# Reading a Binder Interface One Mutation at a Time

Some protein surfaces ask a binder to do two things at once. This one has a greasy patch on its helices, which rewards close, water-excluding contact, and a rim of charged and polar groups, which penalizes any partner that buries them without an answering charge or hydrogen bond. A good binder must cover the first and satisfy the second.

The target is a phosphorylated carbohydrates phosphatase from Cyanophyceae, and the binder is a 69-residue minibinder. Everything below, structures and outcomes alike, is computed; nothing has been measured, and whether any of these designs truly binds is unknown.

Target sequence: MQHNAHDAATEGAVSRDLEALIFDMDGVLCDTMPFHLAAWLQYSSTVPELAGASQERLEQMGGKRNQELLPELLGRPVPKADVRRWGAEKEAVYRDMIRGRIEWLPGLVEFLTQAQAKGLRLGLGTSACRENVELLLAHENLGDFFEVRVIDADVERGKPDPQCYSLVAERLGIAPEKCLVFEDATAGVQAARNAGMACWGVLTTCSAVALHDAGAEYCIKNFQDSCLPVIMPQASV

Starting design: MTPEEALERADRIFRELMPYRKSPDFWELAALYAEIVRQVSSGDGDPDALRELFRRFERLARRIEERNR

On the target, P34, F35, L37, A38, L41 and L58 form the greasy patch. D31, E59, D96, R101 and E103 supply charge around it, and T204 and T205 lie on a nearby loop. The binder meets this site with two helices and the loop between them. The starting design is the first reference; each candidate is compared with the reference of the moment and replaces it only if the calculation favors it.

## 1. W27G + A34I

The first candidate changes two positions on the binder's helix 2. The calculation strongly disfavors it, so the reference stays. W27 spreads over target residues L37, L41, A53, S54, Q55 and L58, while A34 sits against A38 and Q42. The candidate settles into no reliable placement, so its new contacts cannot be read. Glycine has no side chain to fill the tryptophan's place, which probably contributes, though A34I may share the blame.

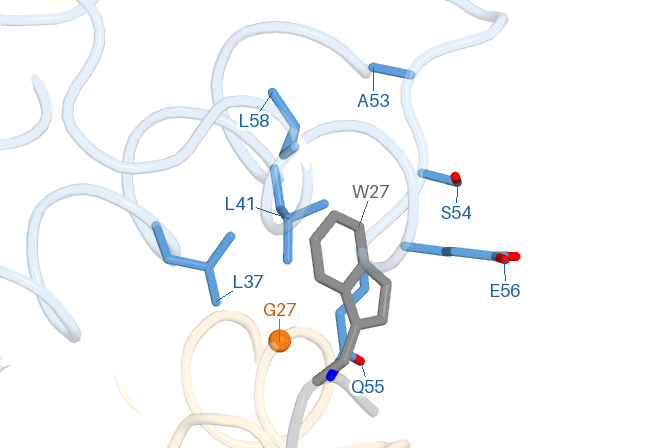
Close-up of W27G, with the old side chain in gray, the new one in orange and target residues including L37, L41, Q55 and L58 in blue. Only one of the repeated predictions is pictured each time, with dashes for its possible hydrogen bonds; some don't hold up in repeat predictions, and the text doesn't count them.

## 2. F14I + R21L

One mutation is on helix 1, the other in the loop. This pair is strongly disfavored, and the reference is unchanged. F14 lies on P34 and F35; R21 pairs its charge with D31, touches P34 and hydrogen-bonds to the backbone of T204. No trustworthy pose emerges. Leucine cannot answer the charge on D31, a likely cost, but the two changes are not separated here.

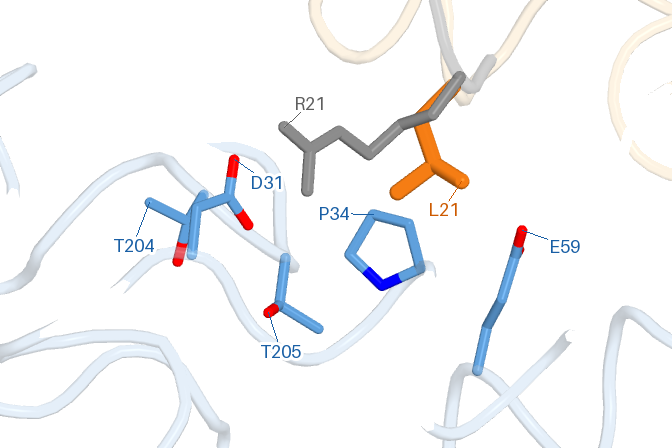
Close-up of R21L laid onto the starting design's pose, near target residues D31, P34, E59, T204 and T205.

## 3. K22L + R38A

Here a loop lysine and a helix 2 arginine both lose their charge. The calculation again comes out strongly against the candidate, and the reference holds. The K22 side chain hydrogen-bonds to the backbone of T205, and R38 lies along Q42. The candidate's own position is unresolved. Leucine cannot make the hydrogen bond that lysine makes, which may matter; the share due to R38A is unknown.

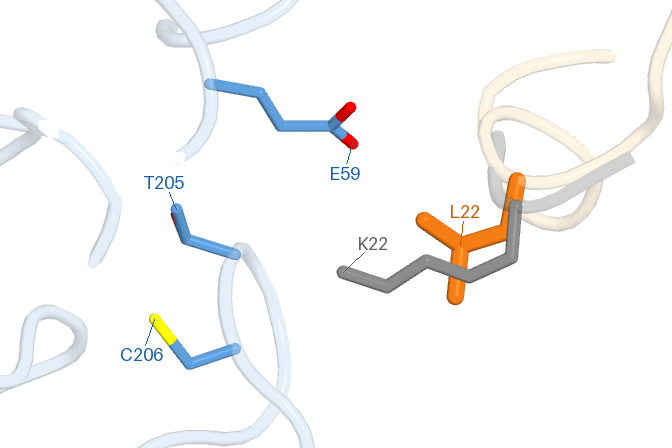
Close-up of K22L, near target residues E59, T205 and C206.

## 4. M18H

This single mutation is near the end of helix 1. It is strongly disfavored, leaving the reference in place. M18 rests on D31, P34 and F35, where the greasy patch meets an acid. With no dependable pose for H18, the contacts offer no explanation; all that can be said is that histidine does not substitute for methionine in this sequence.

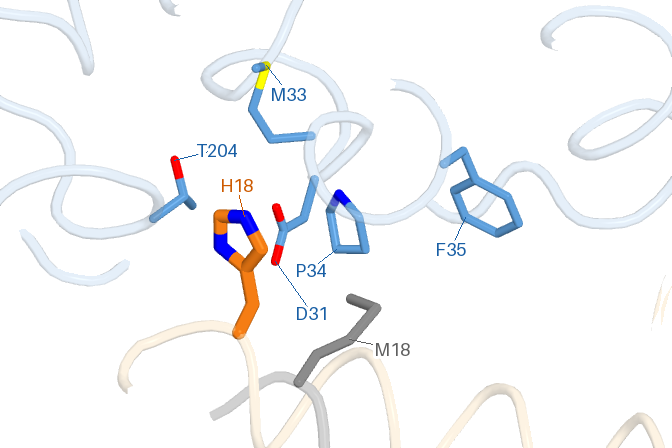
Close-up of M18H, near target residues D31, M33, P34, F35 and T204.

## 5. R15N + M18E

Two helix 1 residues change together. Strong disfavor is the verdict, and the reference is kept. R15 forms a salt bridge with E103, hydrogen-bonds to the backbone of R101 and touches F35; M18 covers D31, P34 and F35. The model finds no convincing arrangement for the pair. Glutamate would bring a negative charge close to D31, a plausible source of repulsion, although losing R15 could be equally costly.

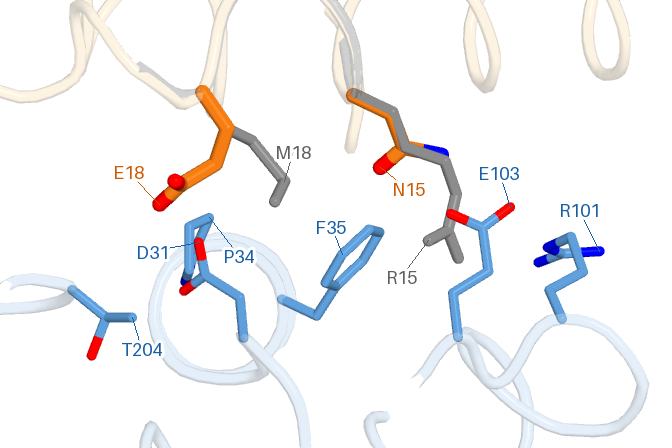
Close-up of R15N and M18E laid onto the starting design's pose, near target residues D31, P34, F35, R101, E103 and T204.

## 6. M18R + W27F

This candidate puts a positive charge on helix 1 and a smaller aromatic ring on helix 2. It is strongly disfavored, so the reference survives. This time the pose is readable. The R18 side chain hydrogen-bonds to the backbone of D31 and still touches P34 and F35. F27 keeps L37, L41, Q55 and L58 but gives up A53 and S54. Y33 gains a hydrogen bond to R101, while R15 loses its contact with F35 and its hydrogen bond to the R101 backbone. Those losses may contribute, but neither mutation can be singled out.

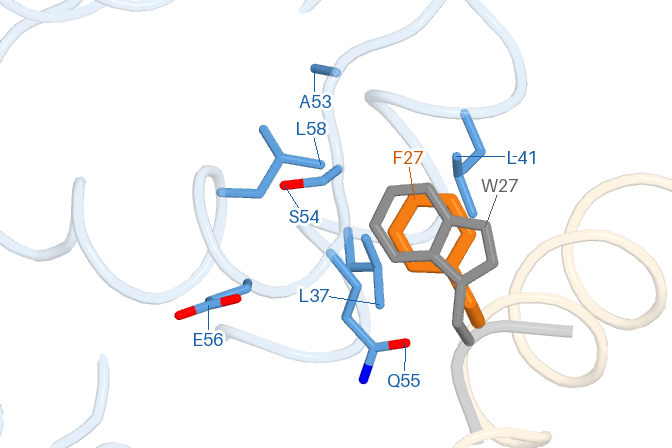
Close-up of W27F, near target residues L37, L41, A53, S54, Q55, E56 and L58.

## 7. D11F

On helix 1, an acid becomes an aromatic ring. The calculation neither favors nor disfavors the change, and the reference is retained. D11 forms a salt bridge with R101; F11 instead lies against F35 and R101. E8 now pairs with R101, and Y33 reaches M97, but R15 loses its contact with F35 and its hydrogen bond to the R101 backbone. A plausible reading is that E8 makes up for the charge lost at position 11.

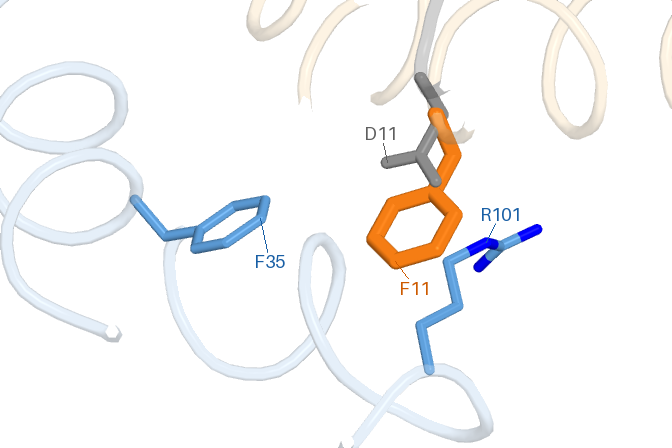
Close-up of D11F, near target residues F35 and R101.

## 8. F14L

The helix 1 phenylalanine becomes leucine, with nothing else altered. The candidate is strongly disfavored, and the reference does not move. F14 covers P34 and F35, and the leucine version has no reliable pose. Since leucine is also greasy, the inference is that this spot needs the flat aromatic ring and not just any hydrophobic side chain.

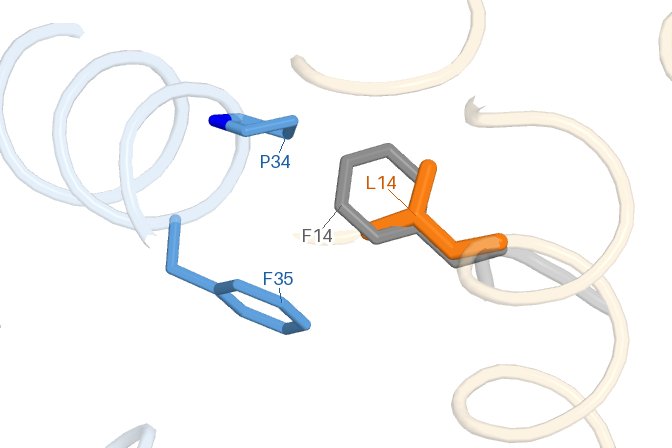
Close-up of F14L laid onto the starting design's pose, near target residues P34 and F35.

## 9. R21K + F26Y

Both mutations are conservative: one positive charge for another in the loop, one aromatic for another on helix 2. Even so, the calculation strongly disfavors them, and the reference remains. K21 loses the salt bridge with D31 and the contact with P34, turning to Q55, E59 and the backbone of T205. Y26 leaves P34 for L37. The lost pairing with D31 is a likely cost, but F26Y may add to it.

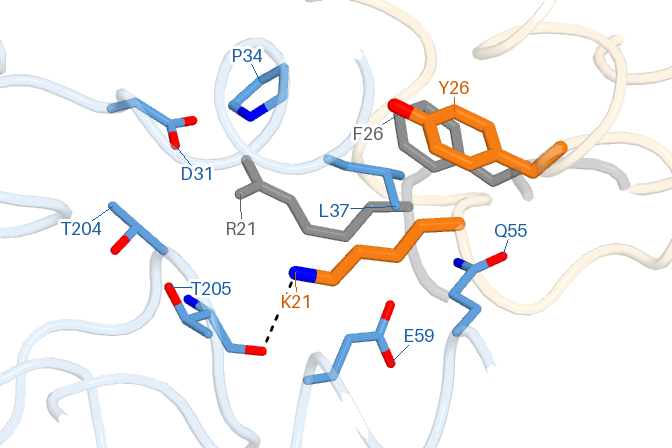
Close-up of R21K and F26Y, near target residues D31, P34, L37, Q55, E59, T204 and T205.

## 10. D11F + M18H

Two mutations already seen singly are now combined on helix 1. Together they are strongly favored, and this candidate becomes the reference. F11 lies on F35 and R101, E8 pairs with R101, and H18 touches D31, P34 and F35 while hydrogen-bonding to D31. R15 loses its hydrogen bond to the R101 backbone. The gain belongs to the pair, since neither mutation is favored alone; the contacts do not show why each needs the other.

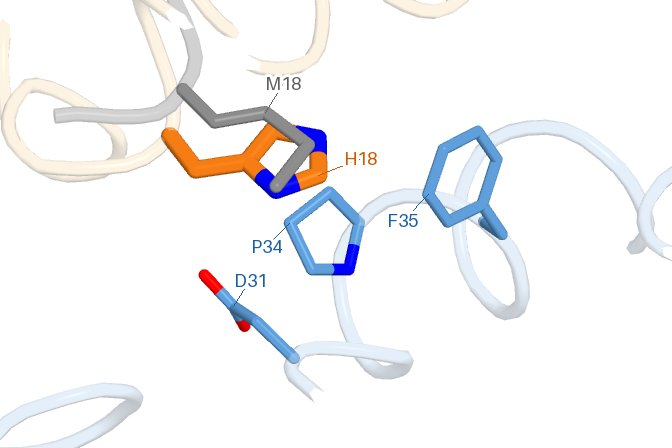
Close-up of M18H, near target residues D31, P34 and F35.

## 11. A31V

A small helix 2 residue grows slightly. The outcome is strong disfavor, and the reference carries on. A31 only grazes L41, whereas V31 makes fuller contact with it. More contact would normally seem helpful, so the listed contacts do not explain the result; the extra bulk may crowd a tight spot.

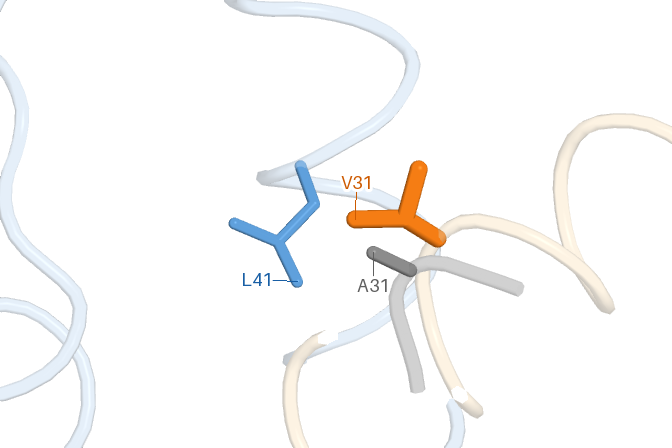
Close-up of A31V, near target residue L41.

## 12. L7D

Near the start of helix 1, a greasy residue becomes an acid. The calculation favors it, and the candidate becomes the new reference. L7 merely lies against R101, while D7 forms a salt bridge with it. F14 and Y33 also pick up contact with A38. Opposite charges meeting at R101 are the simplest explanation.

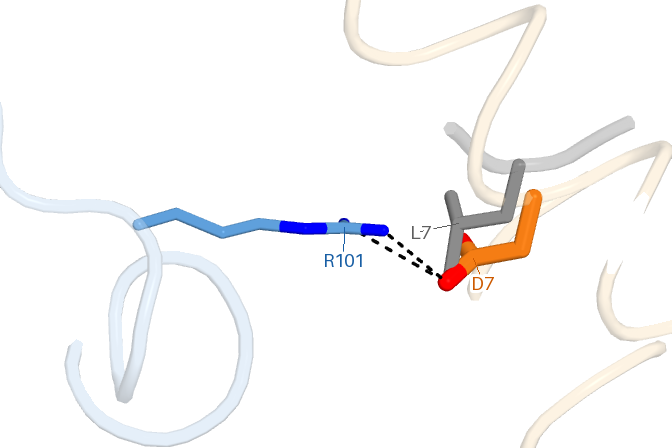
Close-up of L7D, near target residue R101.

## 13. K22Y + Y33F

One mutation adds an aromatic ring in the loop; the other removes a hydroxyl on helix 2. The pair is strongly disfavored, and the reference stands. Y22 still hydrogen-bonds to the backbone of T205, and of C206 too, while F33 keeps F35 and A38. Elsewhere, A34 loses its backbone hydrogen bond to Q42, and V37 loses M97. These modest changes do not account for so large an effect.

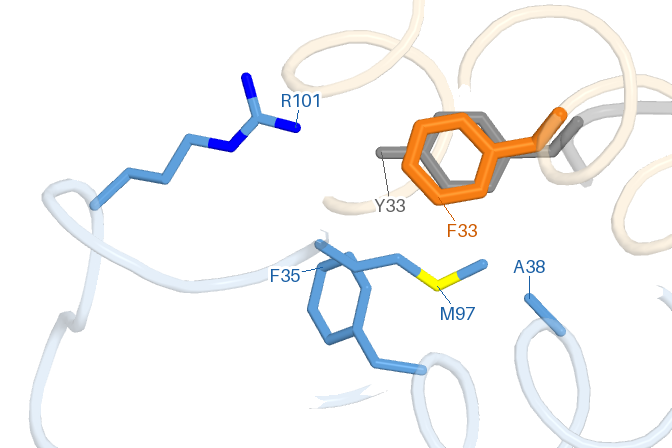
Close-up of Y33F, near target residues F35, A38, M97 and R101.

## 14. D7T

The acid at position 7 becomes a neutral threonine. This is strongly disfavored, so D7 stays in the reference. T7 has only a glancing contact with R101 where D7 has a salt bridge. K22 also loses its hydrogen bond to the T205 backbone, and F14 and Y33 lose A38. The missing negative charge is the likeliest cause.

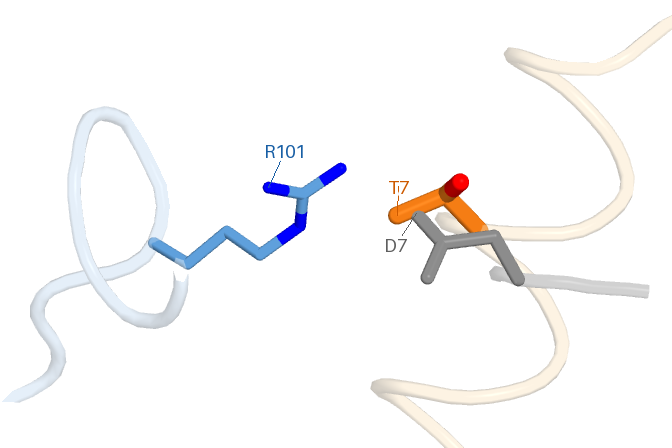
Close-up of D7T, near target residue R101.

## 15. E8G + R38T

A helix 1 acid is removed and a helix 2 arginine is shortened. The calculation disfavors the candidate, and the reference persists. G8 hardly meets R101, whereas E8 forms a salt bridge with it. T38 trades contact along Q42 for a hydrogen bond to it. Losing a charge partner for R101 probably hurts, though the mutations were not tested apart.

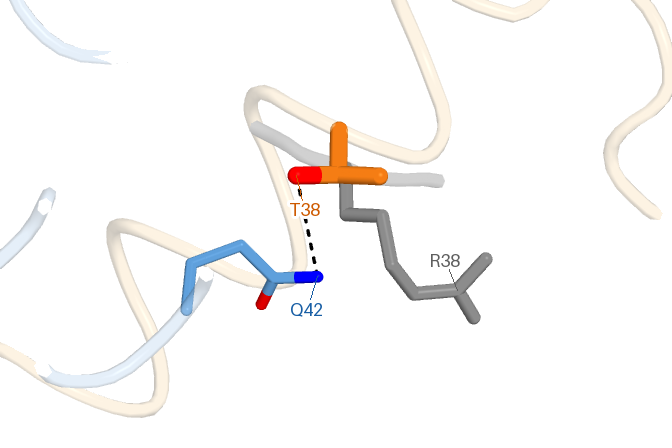
Close-up of R38T, near target residue Q42.

## 16. W27F + V37H

Both mutations fall on helix 2. The candidate is favored and takes over as the reference. F27 keeps L37, L41, Q55 and L58 and adds E59. V37 touches only M97, but H37 also contacts D96 and hydrogen-bonds to both Q42 and D96; S41 gains a hydrogen bond to D96 as well. A polar ring plausibly suits this polar edge, but the credit cannot be divided between the two changes.

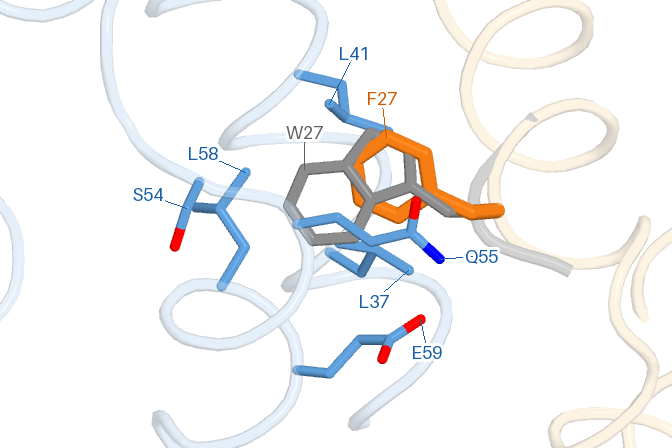
Close-up of W27F, near target residues L37, L41, S54, Q55, L58 and E59.

## 17. F11D + H37I

Each helix loses a ring. The result is strongly disfavored, and the reference is untouched. F11 covers F35 and R101; H37 hydrogen-bonds to Q42 and D96 and touches M97. The candidate has no dependable pose. Isoleucine cannot hydrogen-bond through its side chain, one possible cost, with F11D perhaps another.

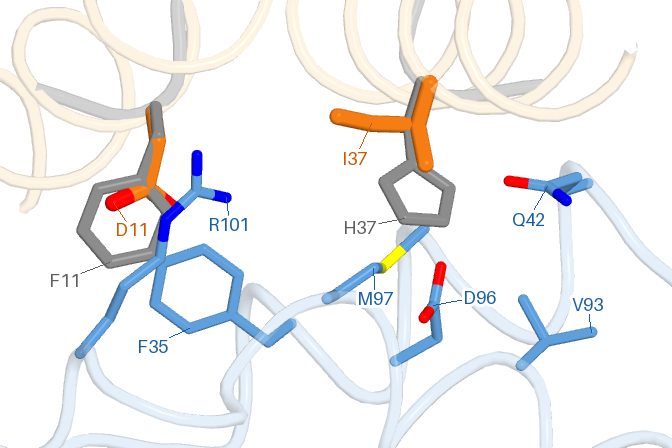
Close-up of F11D and H37I laid onto the earlier design's pose, near target residues F35, Q42, V93, D96, M97 and R101.

## 18. H18Y

The helix 1 histidine becomes a larger aromatic. The calculation disfavors it, and H18 is kept. H18 lies on P34 and F35; Y18 touches P34 and D31 instead. F14 loses F35 and A38, and R15 loses its hydrogen bond to the R101 backbone, despite new contacts from F26, Y33 and A34. Tyrosine's greater size may be what disturbs these neighbors.

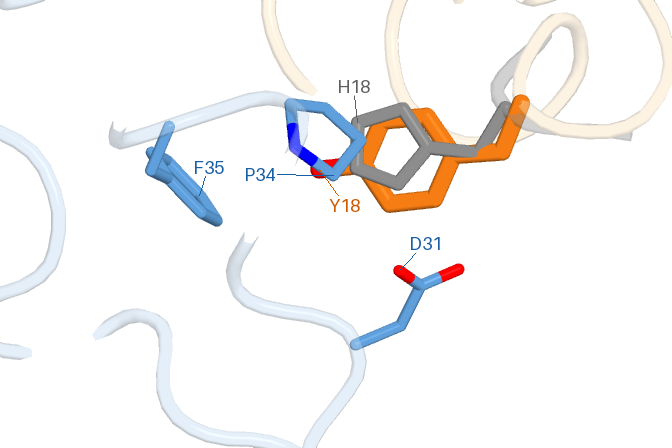
Close-up of H18Y, near target residues D31, P34 and F35.

## The final design

The best design is the reference set by W27F + V37H. It carries L7D, D11F, M18H, W27F and V37H, and the calculation strongly favors it over the starting design.

Final design: MTPEEADERAFRIFRELHPYRKSPDFFELAALYAEIHRQVSSGDGDPDALRELFRRFERLARRIEERNR

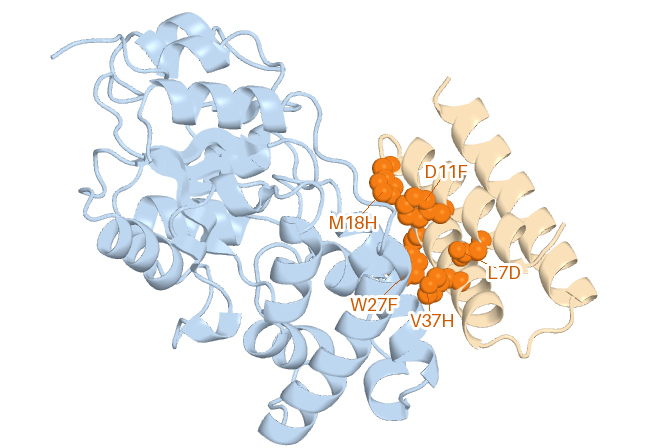
The whole final complex, with the target in pale blue, the binder in pale orange and the side chains that differ from the start as orange spheres.

## What this target wants from a binder

The predictions favor an aromatic core on helix 1. F14 is the clearest case, since leucine alone fails there. F11 helps alongside H18, and position 18 depends on its surroundings: histidine is favored only with F11 present, and tyrosine is worse than histidine.

R101 wants negative charge. D7 is well supported, having been tested alone in both directions; E8 appears to help, with less certainty. R15 and R21 answer E103 and D31, and K22 reaches the T205 backbone. Changes at these three were always paired with others, so keeping them is prudent, not proven.

On helix 2, position 27 wants a broad hydrophobic ring over L37, L41 and L58. Phenylalanine serves in the final design, but its separate effect is unknown. H37 suits the polar edge at Q42 and D96, again with shared credit. A31 should stay small.

The predictions advise against swapping aromatics for aliphatics at position 14, leaving R101 without acidic partners, and adding bulk at position 31. They also caution against judging a mutation by its contacts alone, or assuming that its effect will be the same in a different sequence.